The target is a Zn-dependent protease.

Target sequence: MIRISREEFEEAVDDALDSLPEEVARTIAESNVAILIQEEPTPEQSGGSELLGLYEGIPLDQRSVFQGYAQPDRIFIFRGPLQRHASSREHLVEEIAVTVLHEIGHLFGISDARLHELGWG

Starting minibinder sequence: SKYGLSPEELREIKRRIRRFLEDVSRIIKEGGDTRERIRRLARAFRRILRRFGISRHDLFNIIAEVAREEGYNIIEILQILLYAYFIVRKAEQ

Predicted complex (target, then binder):
């Protein structure tokens, strides 16, 4: 298990978000999406298995202007699982970035199959 | 000289980007066995960056410009940019 402080973990998440193209980053900032670092997934979130990240919401390409009463989109990044998954500090930082960007891909309507083909999990 | 490029250089980069927008759009829309296409796109983007000496930031701005010129809507442009970002990030590893 590789451990970094919560503050270092938060910094790695922020760095991944800051690396995005400006128009993408602006769209994320203007959307009603919360990016949440959680220590462990709940059983309801994971279905009982190890989970690195989770997107809950309606992708931007599927939204209607009249869906304003829906819950805010949420992206969860799971600190415990990521630290257990990693084999080195450098690997952990890269896996955090991969996980964050994977969930951002879902926000923008990119399927798991397409993300897997790109090598993003 | 936008992006530090001559008008001729910018036209050539845009021509290459137009060719790749169809491939990226098809990958997003249809899928299929796309790993070789992705590798080809990664090599092409790396060549553009090296040959013309532009940054990733400049490349993404040019991609957005071309996508707007080709009539892609806002959501399509954002998907194209994110896809291009994943490809370029992988190409630099």

All structures and binding effects described here are predicted by computation, not measured at the bench.

The first trial changes binder threonine 34 to histidine, in a loop where the threonine hydrogen-bonds to target Glu117. The result is a predicted gain, and this becomes the baseline. His34 reaches Glu117 through a backbone hydrogen bond and lies against target Arg114, which also bonds to the backbone of binder Ile27 and Glu30. Better seating of Arg114 probably outweighs the loss of distant contacts with target Glu94 and Leu101.

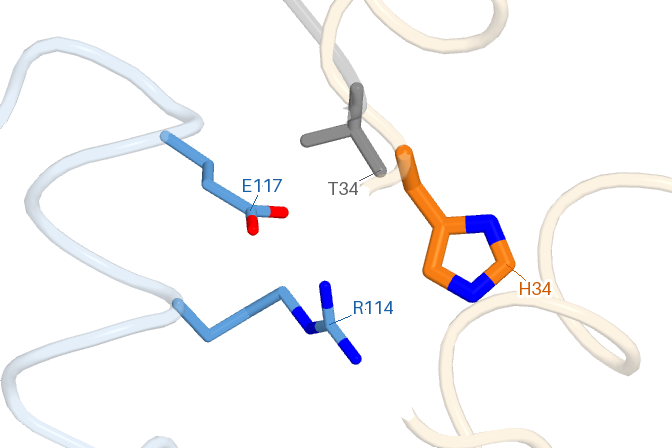
Threonine 34 to histidine beside target Arg114 and Glu117, with the old side chain gray, the new one orange and target residues blue. Here and below, any dashes link polar atoms that lie close in one sampled model; the discussion ignores those that don't recur across predictions.

Next comes isoleucine 74 to arginine, in the binder's fourth helix, where the isoleucine has no lasting contact with the target. This is expected to be a stronger binder and is carried forward. Arg74 hydrogen-bonds to target Thr27 and forms a salt bridge with target Glu30, so its length and charge seem to recruit polar partners that isoleucine cannot use.

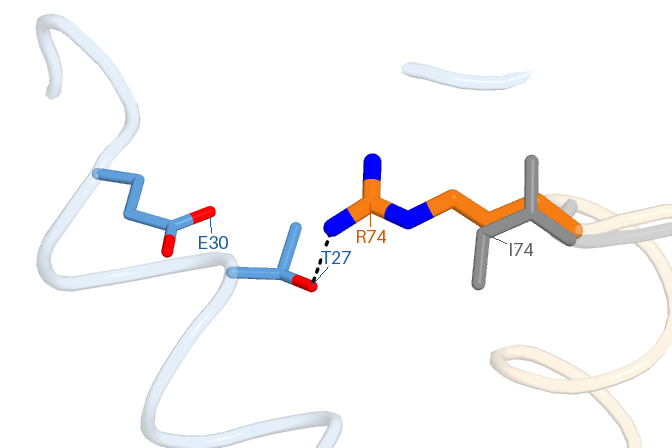
Isoleucine 74 to arginine, with target Thr27 and Glu30.

In the binder's third helix, phenylalanine 60 to tyrosine adds a hydroxyl to a ring resting on target Pro21. Predicted binding is about the same, and the baseline keeps Phe60. Tyrosine meets the same proline, suggesting that the ring supplies what this contact needs.

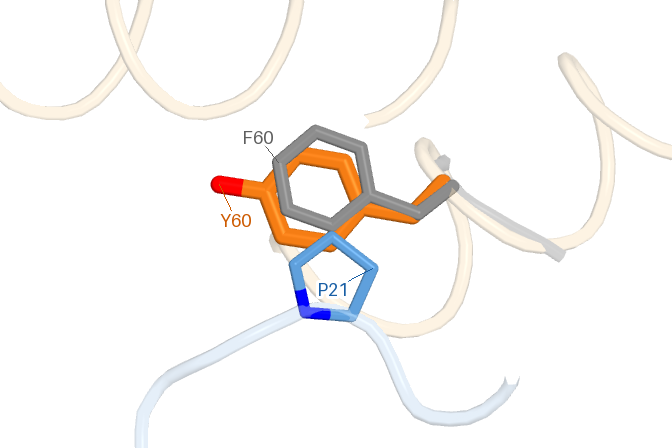
Phenylalanine 60 to tyrosine, with target Pro21.

Tyrosine 83 to valine shortens a fourth-helix side chain that lies against target Ile110, Arg114 and Leu118. The prediction hardly moves, so Tyr83 stays. Valine touches target Trp120 instead, and the binder's contacts around Arg114 rearrange, which may compensate for the missing ring.

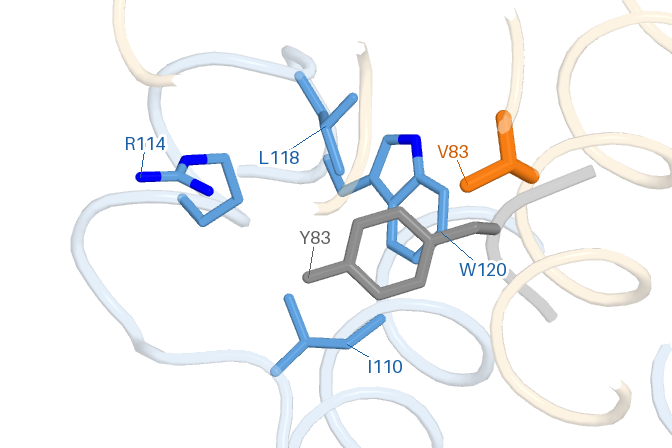
Tyrosine 83 to valine, with target Ile110, Arg114, Leu118 and Trp120.

Back in the binder's loop, histidine 34 to glutamate replaces the residue that engages target Arg114 and Glu117. It brings a predicted loss, and His34 is retained. Glutamate gives up the packing on Arg114 and only grazes Glu117, whose like charge may push it away.

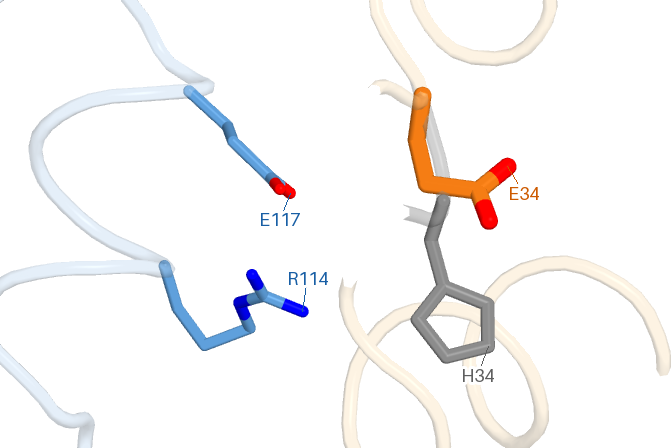
Histidine 34 to glutamate, with target Arg114 and Glu117.

Leucine 78 to methionine alters a fourth-helix residue nestled among target Glu23, Val24, Thr27 and Phe108. The variant is expected to be a weaker binder and is set aside. Methionine has the same neighbors, so those contacts do not explain the difference. Perhaps branched leucine fits better, or the more flexible chain costs more to hold still.

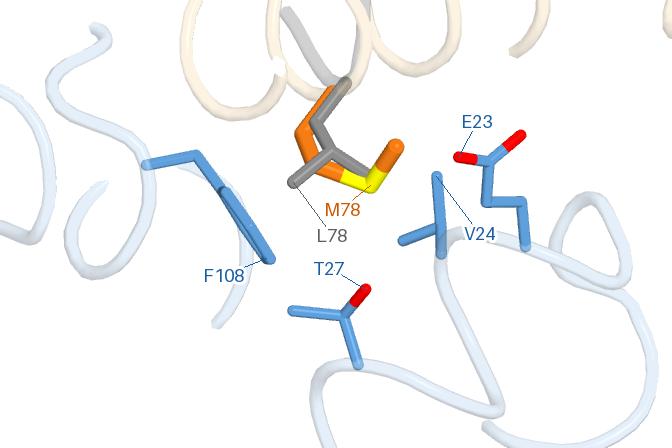
Leucine 78 to methionine, with target Glu23, Val24, Thr27 and Phe108.

Two turns along, phenylalanine 86 to leucine removes a ring that touches target Leu101, Gly105, Ile110, Leu115, Leu118 and Trp120. Predicted binding is essentially unchanged, and Phe86 remains. Leucine keeps only the packing and backbone hydrogen bond with Trp120. Why shedding so much contact costs so little is unclear.

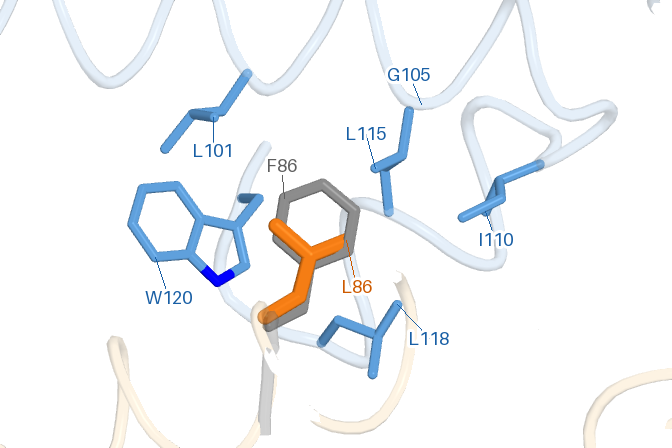
Phenylalanine 86 to leucine, with target Leu101, Gly105, Ile110, Leu115, Leu118 and Trp120.

Asparagine 61 to lysine puts a positive charge on the binder's third helix, where the asparagine just brushes target Glu22. There is no appreciable predicted change, and the baseline stands. Lysine likewise only skims Glu22, apparently never settling into a salt bridge despite the opposite charge.

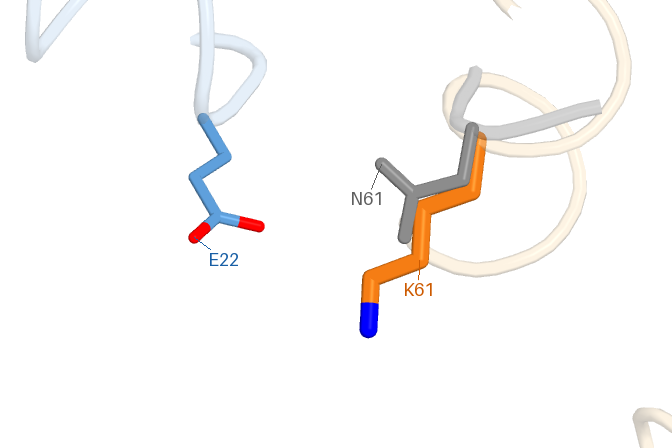
Asparagine 61 to lysine, with target Glu22.

In the binder's second helix, isoleucine 38 to methionine changes a residue that sits against target Glu117 and Leu118. A predicted loss follows, so Ile38 is kept. Methionine holds only Leu118, and binder His34 loses its backbone bond to Glu117. The compact isoleucine probably helps keep the adjoining loop in register.

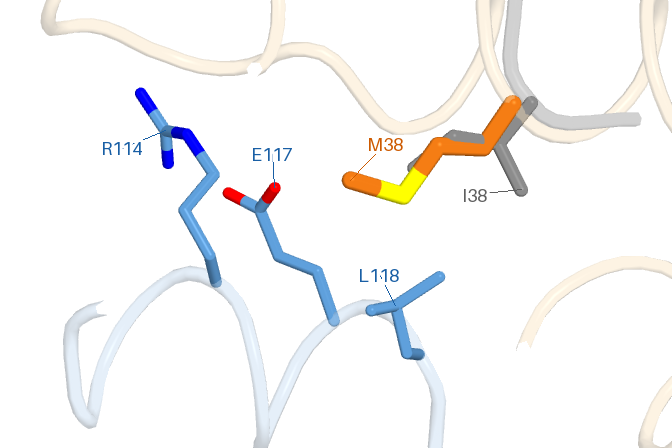
Isoleucine 38 to methionine, with target Arg114, Glu117 and Leu118.

Lysine 90 to glutamate reverses a charge late in the fourth helix, where the lysine leans on target Gly119 and hydrogen-bonds to its backbone. The predicted loss is large, and the mutation is dropped. Glu90 makes only glancing contact with target Leu118, and binder Phe86 loses some packing. Glutamate cannot donate lysine's hydrogen bond, and its charge may be unwelcome near target Glu117 and the chain's end.

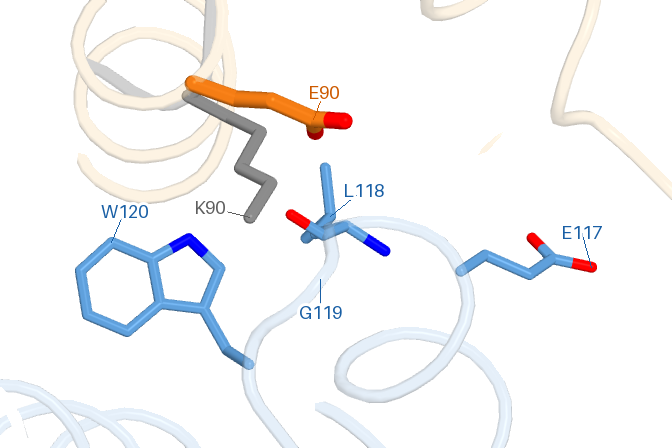
Lysine 90 to glutamate, with target Glu117, Leu118, Gly119 and Trp120.

Arginine 74 to leucine puts a hydrophobic side chain in place of the binder's link to target Thr27 and Glu30. This is expected to be a weaker binder, so Arg74 stays. Like the original isoleucine, leucine finds no stable partner, supporting the idea that this site rewards reach and polarity.

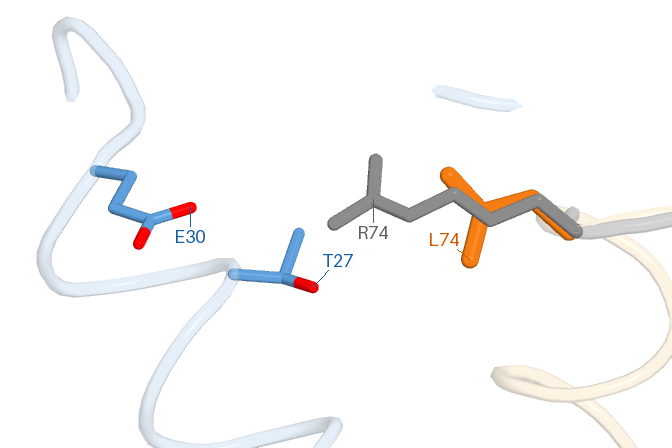
Arginine 74 to leucine, with target Thr27 and Glu30.

The next trial takes the binder's own glutamate 30 to threonine, at a loop position whose backbone hydrogen-bonds to target Arg114. It comes out about level in the prediction and is not adopted. The bond survives, as is reasonable for an interaction made by the main chain.

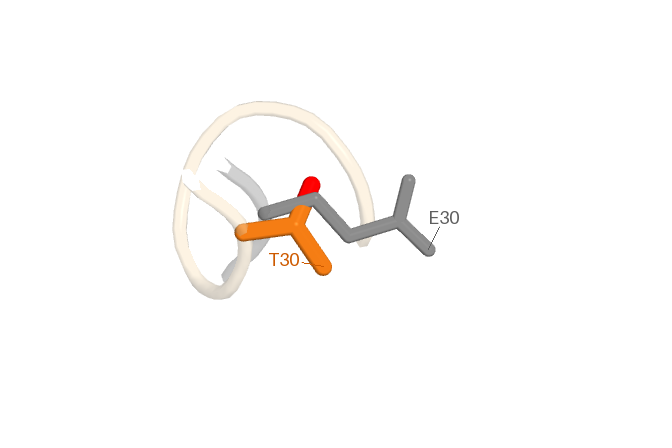
Glutamate 30 to threonine on the binder, with no target residue near enough to draw.

Beside it, glycine 31 to tyrosine adds a large ring where the loop scarcely meets target Arg114. Predicted binding stays much the same, and Gly31 is retained. Tyrosine's contact with Arg114 is just as marginal, so the added bulk seems to find little to pack against.

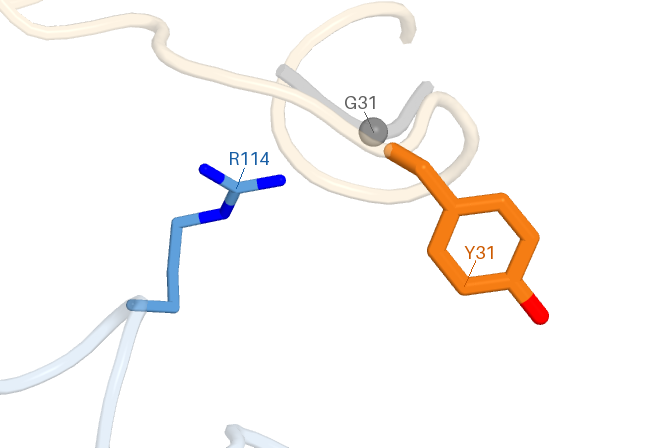
Glycine 31 to tyrosine, with target Arg114.

Leucine 82 to phenylalanine enlarges a fourth-helix residue seated on target Ile104, Phe108 and Ile110. The variant is expected to be a much weaker binder, and Leu82 stays. The ring adds contacts with target Leu101, Gly105 and Leu115, but binder Phe86 loses Gly105, while binder Ile27 and Tyr83 no longer pack against target Arg114. It probably overfills the site and displaces its neighbors.

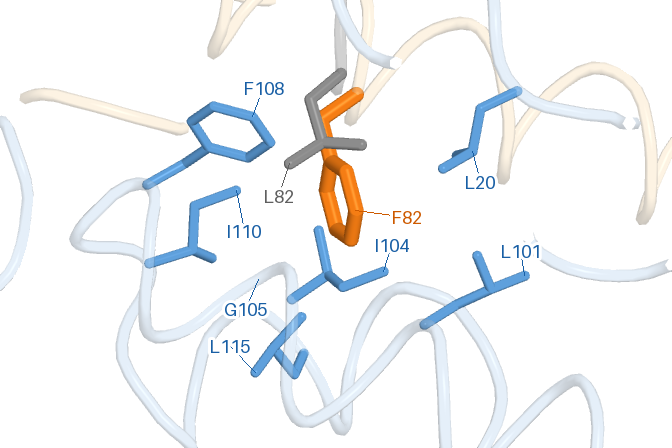
Leucine 82 to phenylalanine, with target Leu20, Leu101, Ile104, Gly105, Phe108, Ile110 and Leu115.

One residue earlier, leucine 81 to arginine introduces a charge where the binder rests on target Pro21 and Glu23. This gives a predicted loss and is not kept. Arg81 touches target Val24 and forms a salt bridge with Glu23, but leaves Pro21, and binder Arg68 loses its own bridge to Glu23. The mutation appears to swap one ion pair for another while sacrificing hydrophobic packing.

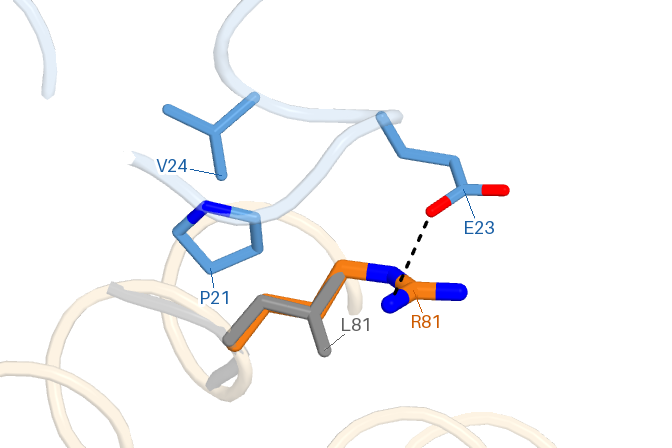
Leucine 81 to arginine, with target Pro21, Glu23 and Val24.

Arginine 46 to methionine changes a second-helix residue with no persistent target contact. The outcome is a predicted gain, and Met46 joins the baseline. Methionine has no regular partner on the target either, so the contacts offer no explanation. Removing a charge from this arginine-rich helix might steady the binder's fold, but that is conjecture.

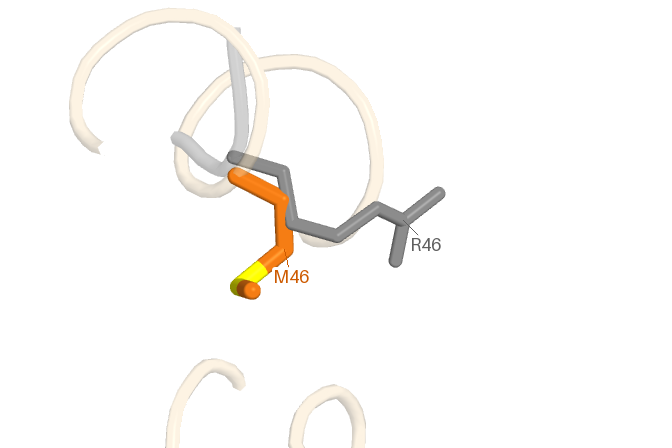
Arginine 46 to methionine, with no target residue near enough to draw.

Tyrosine 85 to tryptophan enlarges a fourth-helix ring that hydrogen-bonds to target Ser19 and lies against it, Leu20, Pro21 and Leu101. A weaker binder is expected, so the baseline keeps Tyr85. Tryptophan still bonds to Ser19, now to its backbone too, and reaches target Ala97. These local contacts do not account for the loss, though changes around target Arg114 suggest that the bigger ring may shift the binder.

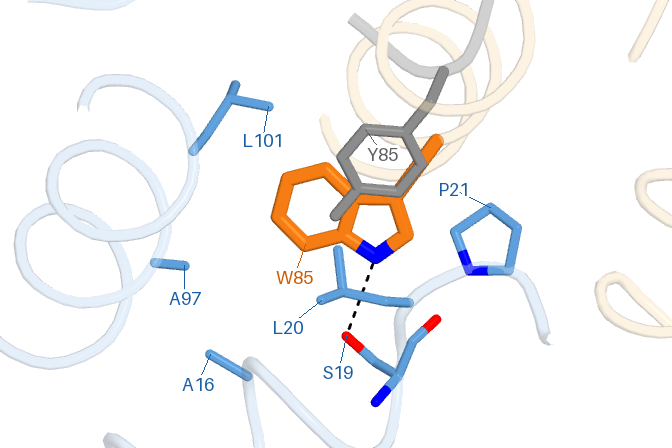
Tyrosine 85 to tryptophan, with target Ala16, Ser19, Leu20, Pro21, Ala97 and Leu101.

Tyrosine 83 to valine returns, now alongside Met46, with the tyrosine still against target Ile110, Arg114 and Leu118. Predicted binding is again about even, and Tyr83 remains. This time valine only brushes Ile110 and Leu118, so the tolerance seems not to depend on its earlier contact with target Trp120.

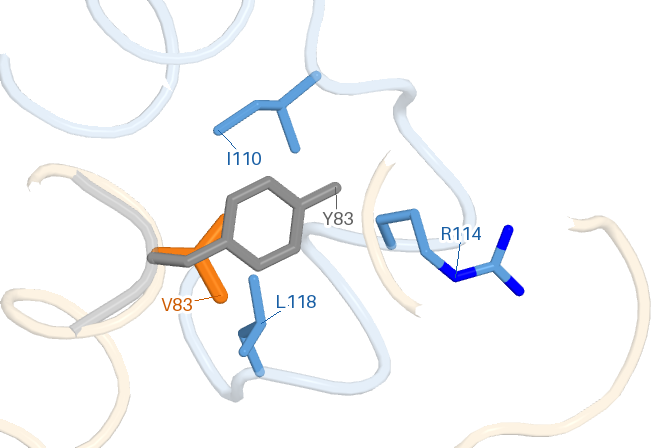
Tyrosine 83 to valine, with target Ile110, Arg114 and Leu118.

The best design of the series carries threonine 34 to histidine, isoleucine 74 to arginine and arginine 46 to methionine. It is expected to be a much stronger binder than the start, and its interface is modelled with confidence.

Final sequence: SKYGLSPEELREIKRRIRRFLEDVSRIIKEGGDHRERIRRLARAFMRILRRFGISRHDLFNIIAEVAREEGYNRIEILQILLYAYFIVRKAEQ

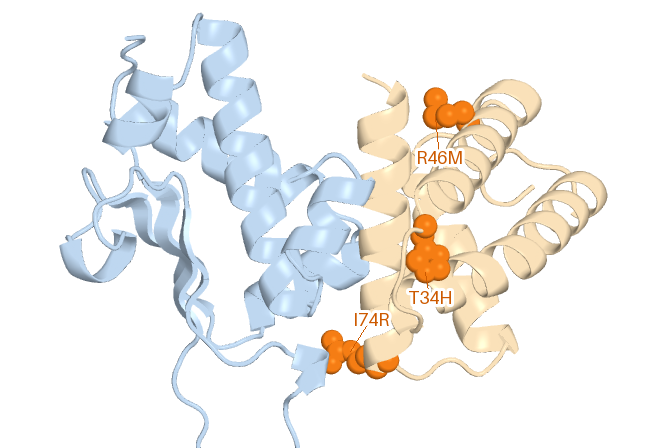
The whole final complex, with the target pale blue, the binder pale orange and side chains that differ from the start as orange spheres.

The predictions favor a binder whose fourth helix lays closely fitted hydrophobic side chains on the target. Leucine is preferred at 78, 81 and 82, across the surface running from target Pro21 and Val24 to Phe108 and Ile110, with tyrosine at 85 beside target Ser19. On the second helix, branched Ile38 suits target Glu117 and Leu118.

Around that core, they favor histidine at 34 against target Arg114, lysine at 90 by target Gly119, and arginine at 74 near target Thr27 and Glu30, although only its bond to Thr27 persists in the final model. Methionine is preferred at 46 for reasons the interface does not show. Binder positions 30, 31, 60, 61, 83 and 86 tolerate the substitutions tried, even smaller side chains at 83 and 86.

The predictions argue against glutamate at 34 or 90, methionine at 38 or 78, an aliphatic residue at 74, arginine at 81, and extra bulk at 82 or 85, even when it touches more of the target. The heaviest predicted losses come from phenylalanine at 82 and the charge reversal at 90.